User: A phenylalanine sits among leucines and lysines on a mostly helical face of my target, a plasmid stabilization protein. How does my nanobody meet that face?

Target: MNVIYLESLKKDLKKIKDKKLLKNLSAVFIKLEDVDDLLKISSVKKLSGHPDAYRIRIGDYRLGIYYNENKLSIARFTEINEVSIARFVKRNDIYKVFP

Starting nanobody: QLQLQESGPGLVKPSETLSLTCTVSGGSISLLVFYWGWIRQPPGKGLEWIGHIDSSGSINYNPSLENRVTISVDTSKNQFSLKLSSVTAADTAVYYCARSLPTAGNEGLLLVRGQGTLVTVSS

Folding the sequences together gives this model.
Amino acid sequence: MNVIYLESLKKDLKKIKDKKLLKNLSAVFIKLEDVDDLLKISSVKKLSGHPDAYRIRIGDYRLGIYYNENKLSIARFTEINEVSIARFVKRNDIYKVFP
Amino acid sequence: QLQLQESGPGLVKPSETLSLTCTVSGGSISLLVFYWGWIRQPPGKGLEWIGHIDSSGSINYNPSLENRVTISVDTSKNQFSLKLSSVTAADTAVYYCARSLPTAGNEGLLLVRGQGTLVTVSS
């Protein structure tokens, strides 16, 4: 499928040197490039409150995604902390990371 | 859809130069966003990073190979290449060209690779 890697994702990835985590993440990205339907990925979950937003679980991390009409944009790769993510969004909504 | 295809001789004699070309189709080589490079997999072993062209246009090599490796790009032909000099049987592997994203490590995060081409070094 047509996969787009956003600047916010690239900033997240620059902080990561764990080779095992990167190998696991690479396997997910290769699969995302290869599939024709995001829902074929078993760890995908739709996020409420935002159109077309999904996440994929990878160990203690989440891959944040926008998916609409076979266009997939990978936005973030962050550690699991749903409380912190919610507080960050509420406190800093000026950070609309995606156009 | 972006596709990468390796081409070049599948058999190389010891002491000679292995030379491969990657042709990119379904998209353009963009050095602003992605790394473009080469990885290989020797028989029965894991993937080994060879080198890449980074987003600044600089070329980075695996230190274990840097004396013998040259990577170049021709954006007008939408191609990039690998030359590995002075090959031995230890250089026998499946060679893949690849597109990657930057990480904290040198190798990057692999996103897309070609189907691979076996290069055998044989006397």

Expert: Mainly through its CDR3 loop, where Leu109 and Leu111 rest against that residue, target Phe29, and Arg99 forms a salt bridge with target Glu33. Every structure here, like every gain, loss or tie, is computed rather than measured.

User: What does the swap p.Thr103Val in the binder's CDR3 do?

Expert: It is computed to be unfavorable against the start. Threonine touches target Leu13 and Leu22. Valine replaces its hydroxyl with a methyl, and the mutant has no reliable placement, so contacts cannot explain the loss.

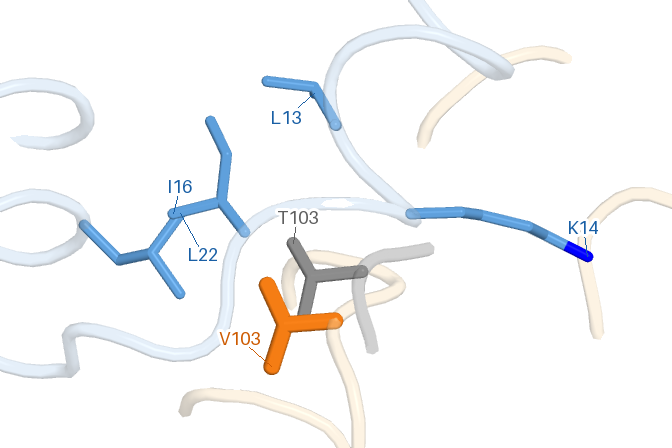
The swap p.Thr103Val, old side chain gray and new orange, with target Leu13, Lys14, Ile16 and Leu22 in blue. Each close-up shows one of several predicted models, with close polar atoms joined by dashes; only those that persist from model to model count as bonds in the text.

User: And p.Leu101Val+p.Leu109Val?

Expert: This pair is computed to be strongly unfavorable. The two CDR3 leucines cover a largely hydrophobic patch including target Tyr5, Leu13, Leu22 and Phe29. The mutant finds no dependable pose, perhaps because one or both valines fall short.

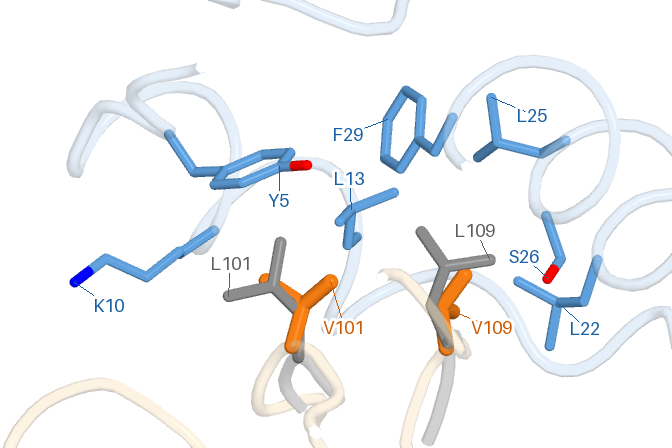
The mutant p.Leu101Val+p.Leu109Val laid onto the earlier pose, with target Tyr5, Leu13, Leu22 and Phe29.

User: What about p.Thr103Ile?

Expert: The computed effect is unfavorable. Isoleucine offers target Leu13 and Leu22 more hydrocarbon than threonine does, yet no clear pose emerges. Hydrophobicity alone seems insufficient here.

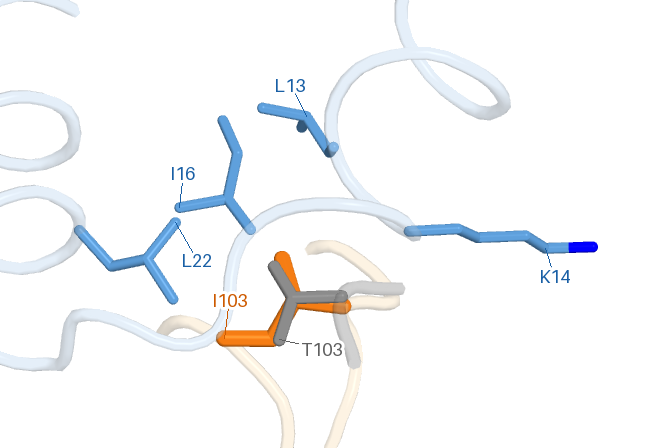
The swap p.Thr103Ile beside target Leu13, Lys14, Ile16 and Leu22.

User: How does p.Thr103Val+p.Gly105Pro fare?

Expert: It comes out about neutral, so the start remains the best design so far. Binder Val103 keeps only target Leu22, and Pro105 gives up glycine's faint contact with target Ile16 and Lys17. The pose shifts, bringing binder Phe34 and Leu101 onto target Phe29. Proline restricts the backbone and may offset valine's cost by reshaping the loop.

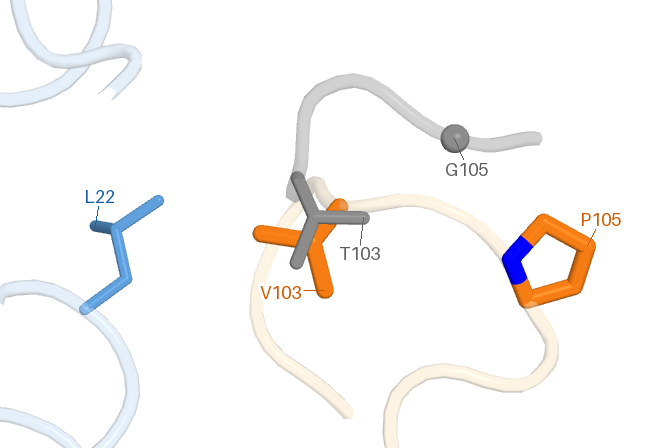
The mutant p.Thr103Val+p.Gly105Pro near target Leu22, with the old binder laid onto the new pose.

User: What happens with p.Leu31Ser, in CDR1?

Expert: It is computed to be favorable and becomes the best design so far. Neither side chain holds a steady contact with the target, so the interface offers no direct explanation. Serine may simply suit a solvent-facing position.

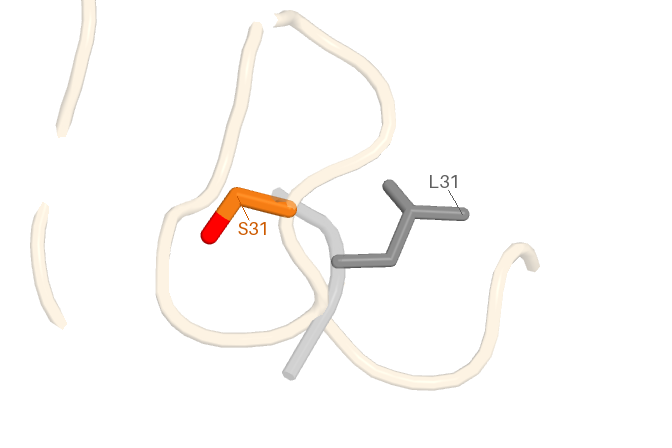
The swap p.Leu31Ser, with no target residue near enough to draw.

User: On that background, p.Thr103Ile+p.Leu110Val?

Expert: Strongly unfavorable, by the computation. Beforehand, binder Thr103 touches target Leu22, while binder Leu110 lies against target Ile30 and hydrogen-bonds through its backbone to target Ser26. The mutant cannot be placed confidently, and each swap's share is unclear.

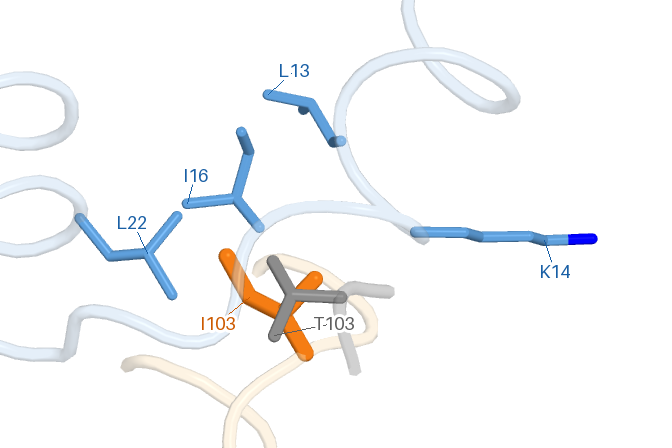
The swap p.Thr103Ile with target Leu13, Lys14, Ile16 and Leu22.

User: And p.Asn106Asp+p.Leu110Ile?

Expert: These CDR3 swaps are computed to be roughly neutral and are not kept. Binder position 106 has no lasting target contact either way. Binder Ile110 loses target Ile30 but retains the backbone bond to target Ser26, suggesting that this side-chain contact is dispensable.

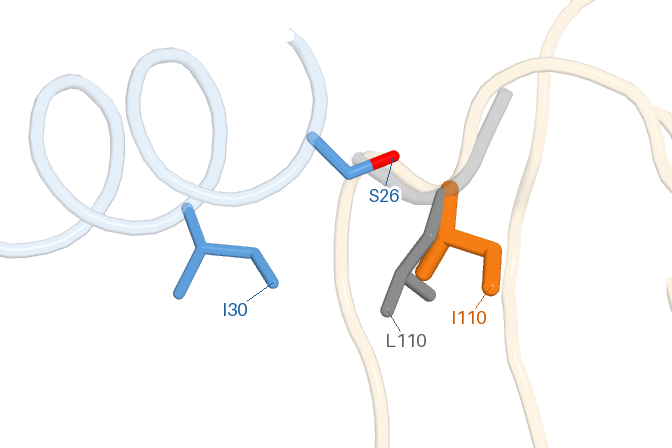
The swap p.Leu110Ile beside target Ser26 and Ile30.

User: What does p.Pro102Ile do?

Expert: This CDR3 swap is computed to be favorable and is carried forward. Proline only grazes target Leu13 and Lys14, whereas isoleucine lies against target Lys10 and Lys14, plausibly along their hydrocarbon stems. The pose also shifts: binder Leu32 gains target Leu6 and Glu7, while binder Leu109 leaves target Leu13 and Leu25. The benefit may therefore extend beyond local packing.

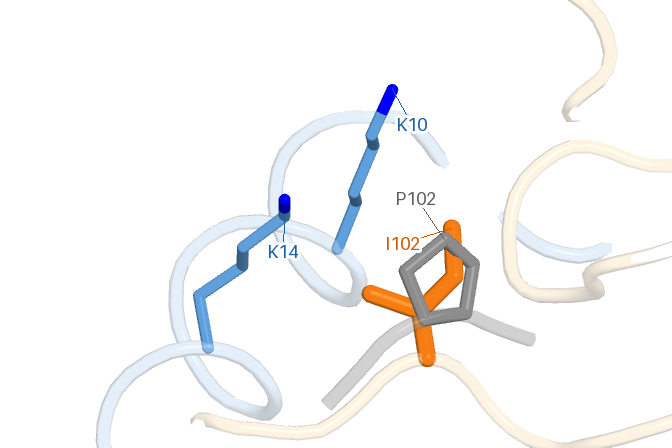
The swap p.Pro102Ile with target Lys10 and Lys14.

User: How about p.Leu32Val+p.Thr103Tyr?

Expert: The pair is computed to be strongly favorable, making it the best design so far. In CDR1, Val32 keeps target Glu7 but releases target Tyr5 and Leu6. Binder Tyr103 keeps target Leu22 and adds target Lys19, plus a backbone hydrogen bond to target Lys14. Meanwhile, target Lys10 trades a salt bridge with binder Asp54 for a hydrogen bond with binder Ser55. The aromatic ring may suit the leucine and lysine stem beside it, but neither swap is tested alone.

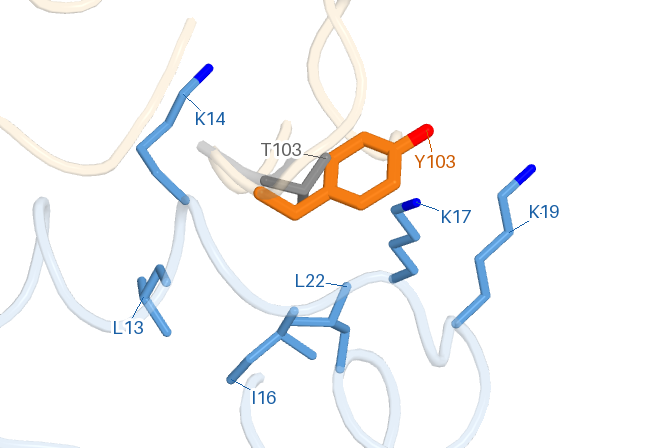
The swap p.Thr103Tyr among target Lys14, Ile16, Lys19 and Leu22.

User: What comes of p.Ser31Val+p.Val33Ile?

Expert: A strongly unfavorable computed result. Binder Ser31 just brushes target Tyr5, and valine there holds no contact. Binder Ile33 keeps valine's partners, target Tyr5, Leu9, Lys10 and Leu13, and adds target Phe29. However, binder Ile102 and Tyr103 lose their hold on target Lys14, so extra bulk in CDR1 may displace CDR3.

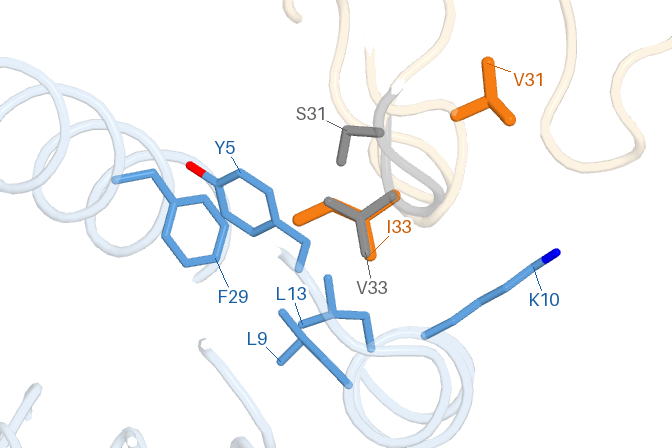
The mutant p.Ser31Val+p.Val33Ile with target Tyr5, Leu9, Lys10, Leu13 and Phe29.

User: And p.Phe34Ile+p.Ile102Gly?

Expert: It is computed to be unfavorable by a wide margin. Binder Phe34 meets the rings of target Tyr5 and Phe29, and binder Ile102 covers target Lys10, Leu13 and Lys14. The mutant has no trustworthy pose, which could reflect lost aromatic packing, a bare and flexible glycine, or both.

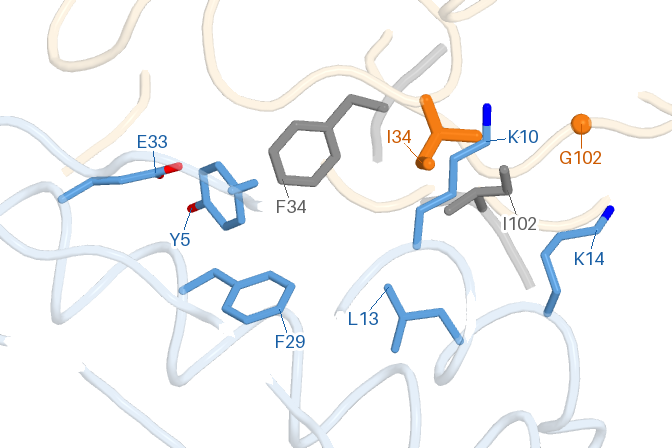
The mutant p.Phe34Ile+p.Ile102Gly laid onto the earlier pose, with target Tyr5, Lys10, Leu13, Lys14 and Phe29.

User: What about p.Tyr103Thr+p.Ala104Ser?

Expert: The computation finds it unfavorable. Binder Thr103 retains target Leu22 but lacks tyrosine's contacts with target Lys14 and Lys19. Binder Ser104 loses alanine's backbone hydrogen bond with target Ile16 and only skims target Lys17. Together, the swaps appear to loosen this stretch of CDR3.

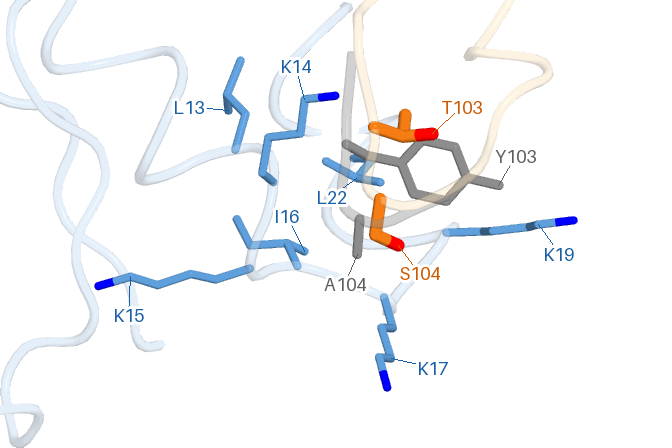
The mutant p.Tyr103Thr+p.Ala104Ser near target Lys14, Ile16, Lys17, Lys19 and Leu22.

User: How does p.Leu101Asp do?

Expert: It is computed to be highly unfavorable. Leucine nestles among target Leu13, Leu22 and Phe29, whereas aspartate yields no reliable pose. Burying a negative charge among those nonpolar groups is probably costly.

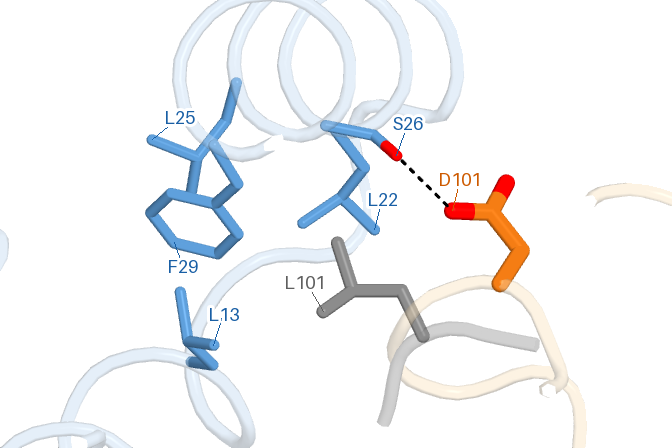
The swap p.Leu101Asp with target Leu13, Leu22, Leu25 and Phe29.

User: And p.Val33Leu?

Expert: The computed effect is large and unfavorable. Leucine keeps valine's contacts and reaches target Phe29, but binder Phe34 loses that same ring, and binder Ile102 loses target Leu13. As with isoleucine here, a larger side chain seems to crowd its neighbors.

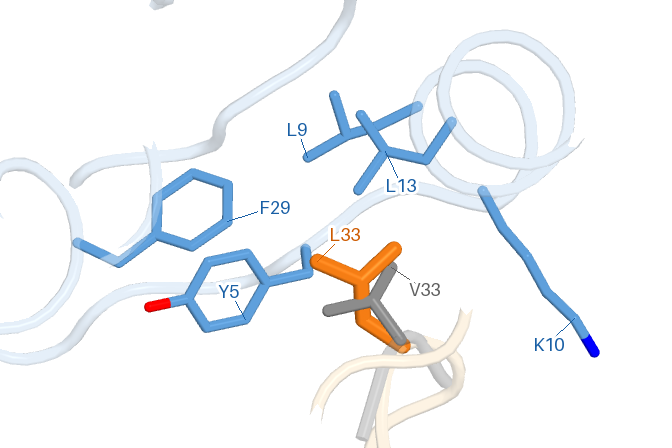
The swap p.Val33Leu among target Tyr5, Leu9, Lys10, Leu13 and Phe29.

User: What does p.Tyr103Arg do?

Expert: This mutant is computed to be strongly unfavorable. Arginine touches target Leu13, Lys14, Ile16 and Leu22, but not tyrosine's partner Lys19. It hydrogen-bonds to the backbone of target Ile16, while binder Ala104 loses its own bond there. That exchange, or positive charge amid lysines, may outweigh the added contacts.

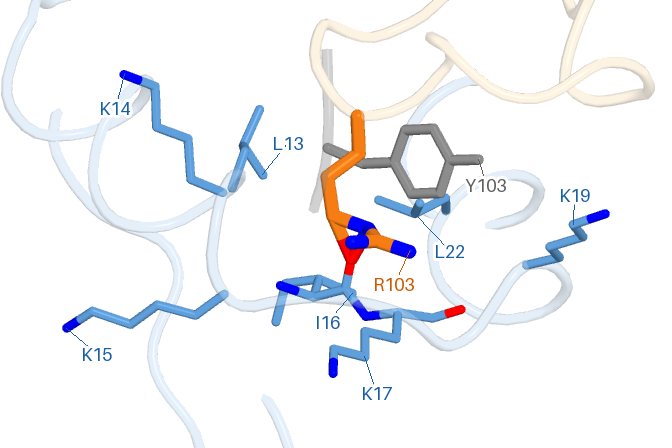
The swap p.Tyr103Arg beside target Leu13, Lys14, Ile16, Lys19 and Leu22.

User: How about p.Leu101Ile+p.Leu111Thr?

Expert: It is computed to be about neutral and is not adopted. Binder Ile101 keeps leucine's hydrophobic partners and adds target Leu25. Binder Thr111 gives up target Lys23 but hydrogen-bonds to target Ser26. Both seem tolerated, though opposing effects could cancel.

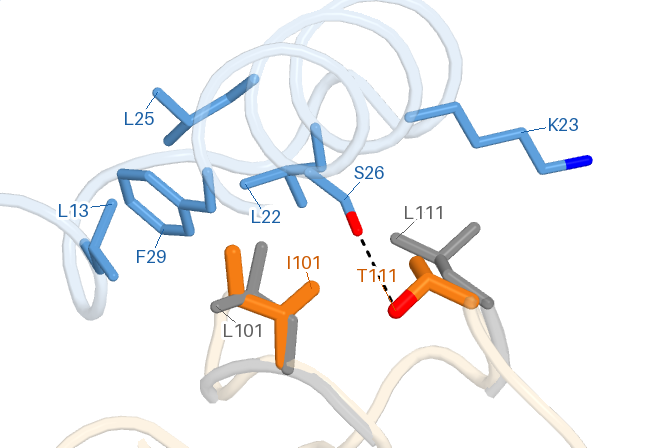
The mutant p.Leu101Ile+p.Leu111Thr with target Leu13, Leu22, Lys23, Leu25, Ser26 and Phe29.

User: Which design ranks highest overall?

Expert: The one carrying p.Leu31Ser+p.Leu32Val+p.Pro102Ile+p.Thr103Tyr. It is computed to be far more favorable than the start, with a confidently predicted interface.

Its sequence: QLQLQESGPGLVKPSETLSLTCTVSGGSISSVVFYWGWIRQPPGKGLEWIGHIDSSGSINYNPSLENRVTISVDTSKNQFSLKLSSVTAADTAVYYCARSLIYAGNEGLLLVRGQGTLVTVSS

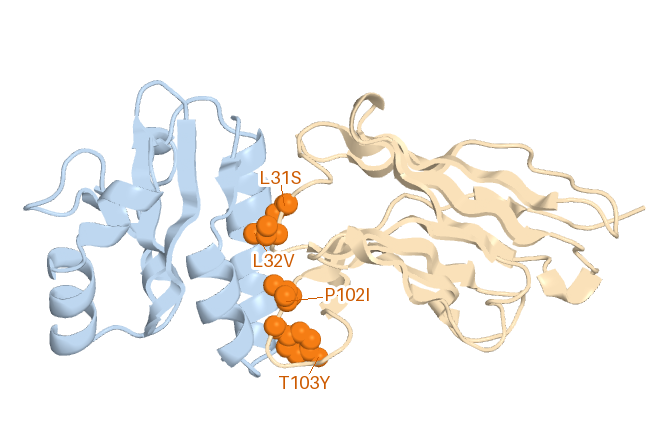
The whole final complex, target pale blue and binder pale orange, with side chains that differ from the start as orange spheres.

User: What does this target want from a binder?

Expert: The predictions favor closely fitted hydrophobic groups over target Tyr5, Leu13, Leu22 and Phe29. On the binder, that means compact Val33, aromatic Phe34, leucine or possibly isoleucine at 101, and Leu109, though positions 34 and 109 are tested only in pairs. Along the target's lysines, they favor binder Ile102 and Tyr103, with the backbones of binder Tyr103 and Ala104 bonded to target Lys14 and Ile16. Binder Ser55 and Arg99 supply polar links to target Lys10 and Glu33, and serine is preferred at the binder's peripheral position 31.

The predictions argue against enlarging binder Val33, shortening the hydrophobic CDR3 side chains at 101, 102 and 109, or placing aspartate at 101 or arginine at 103. They also disfavor gaining a contact at the cost of those its neighbors already make.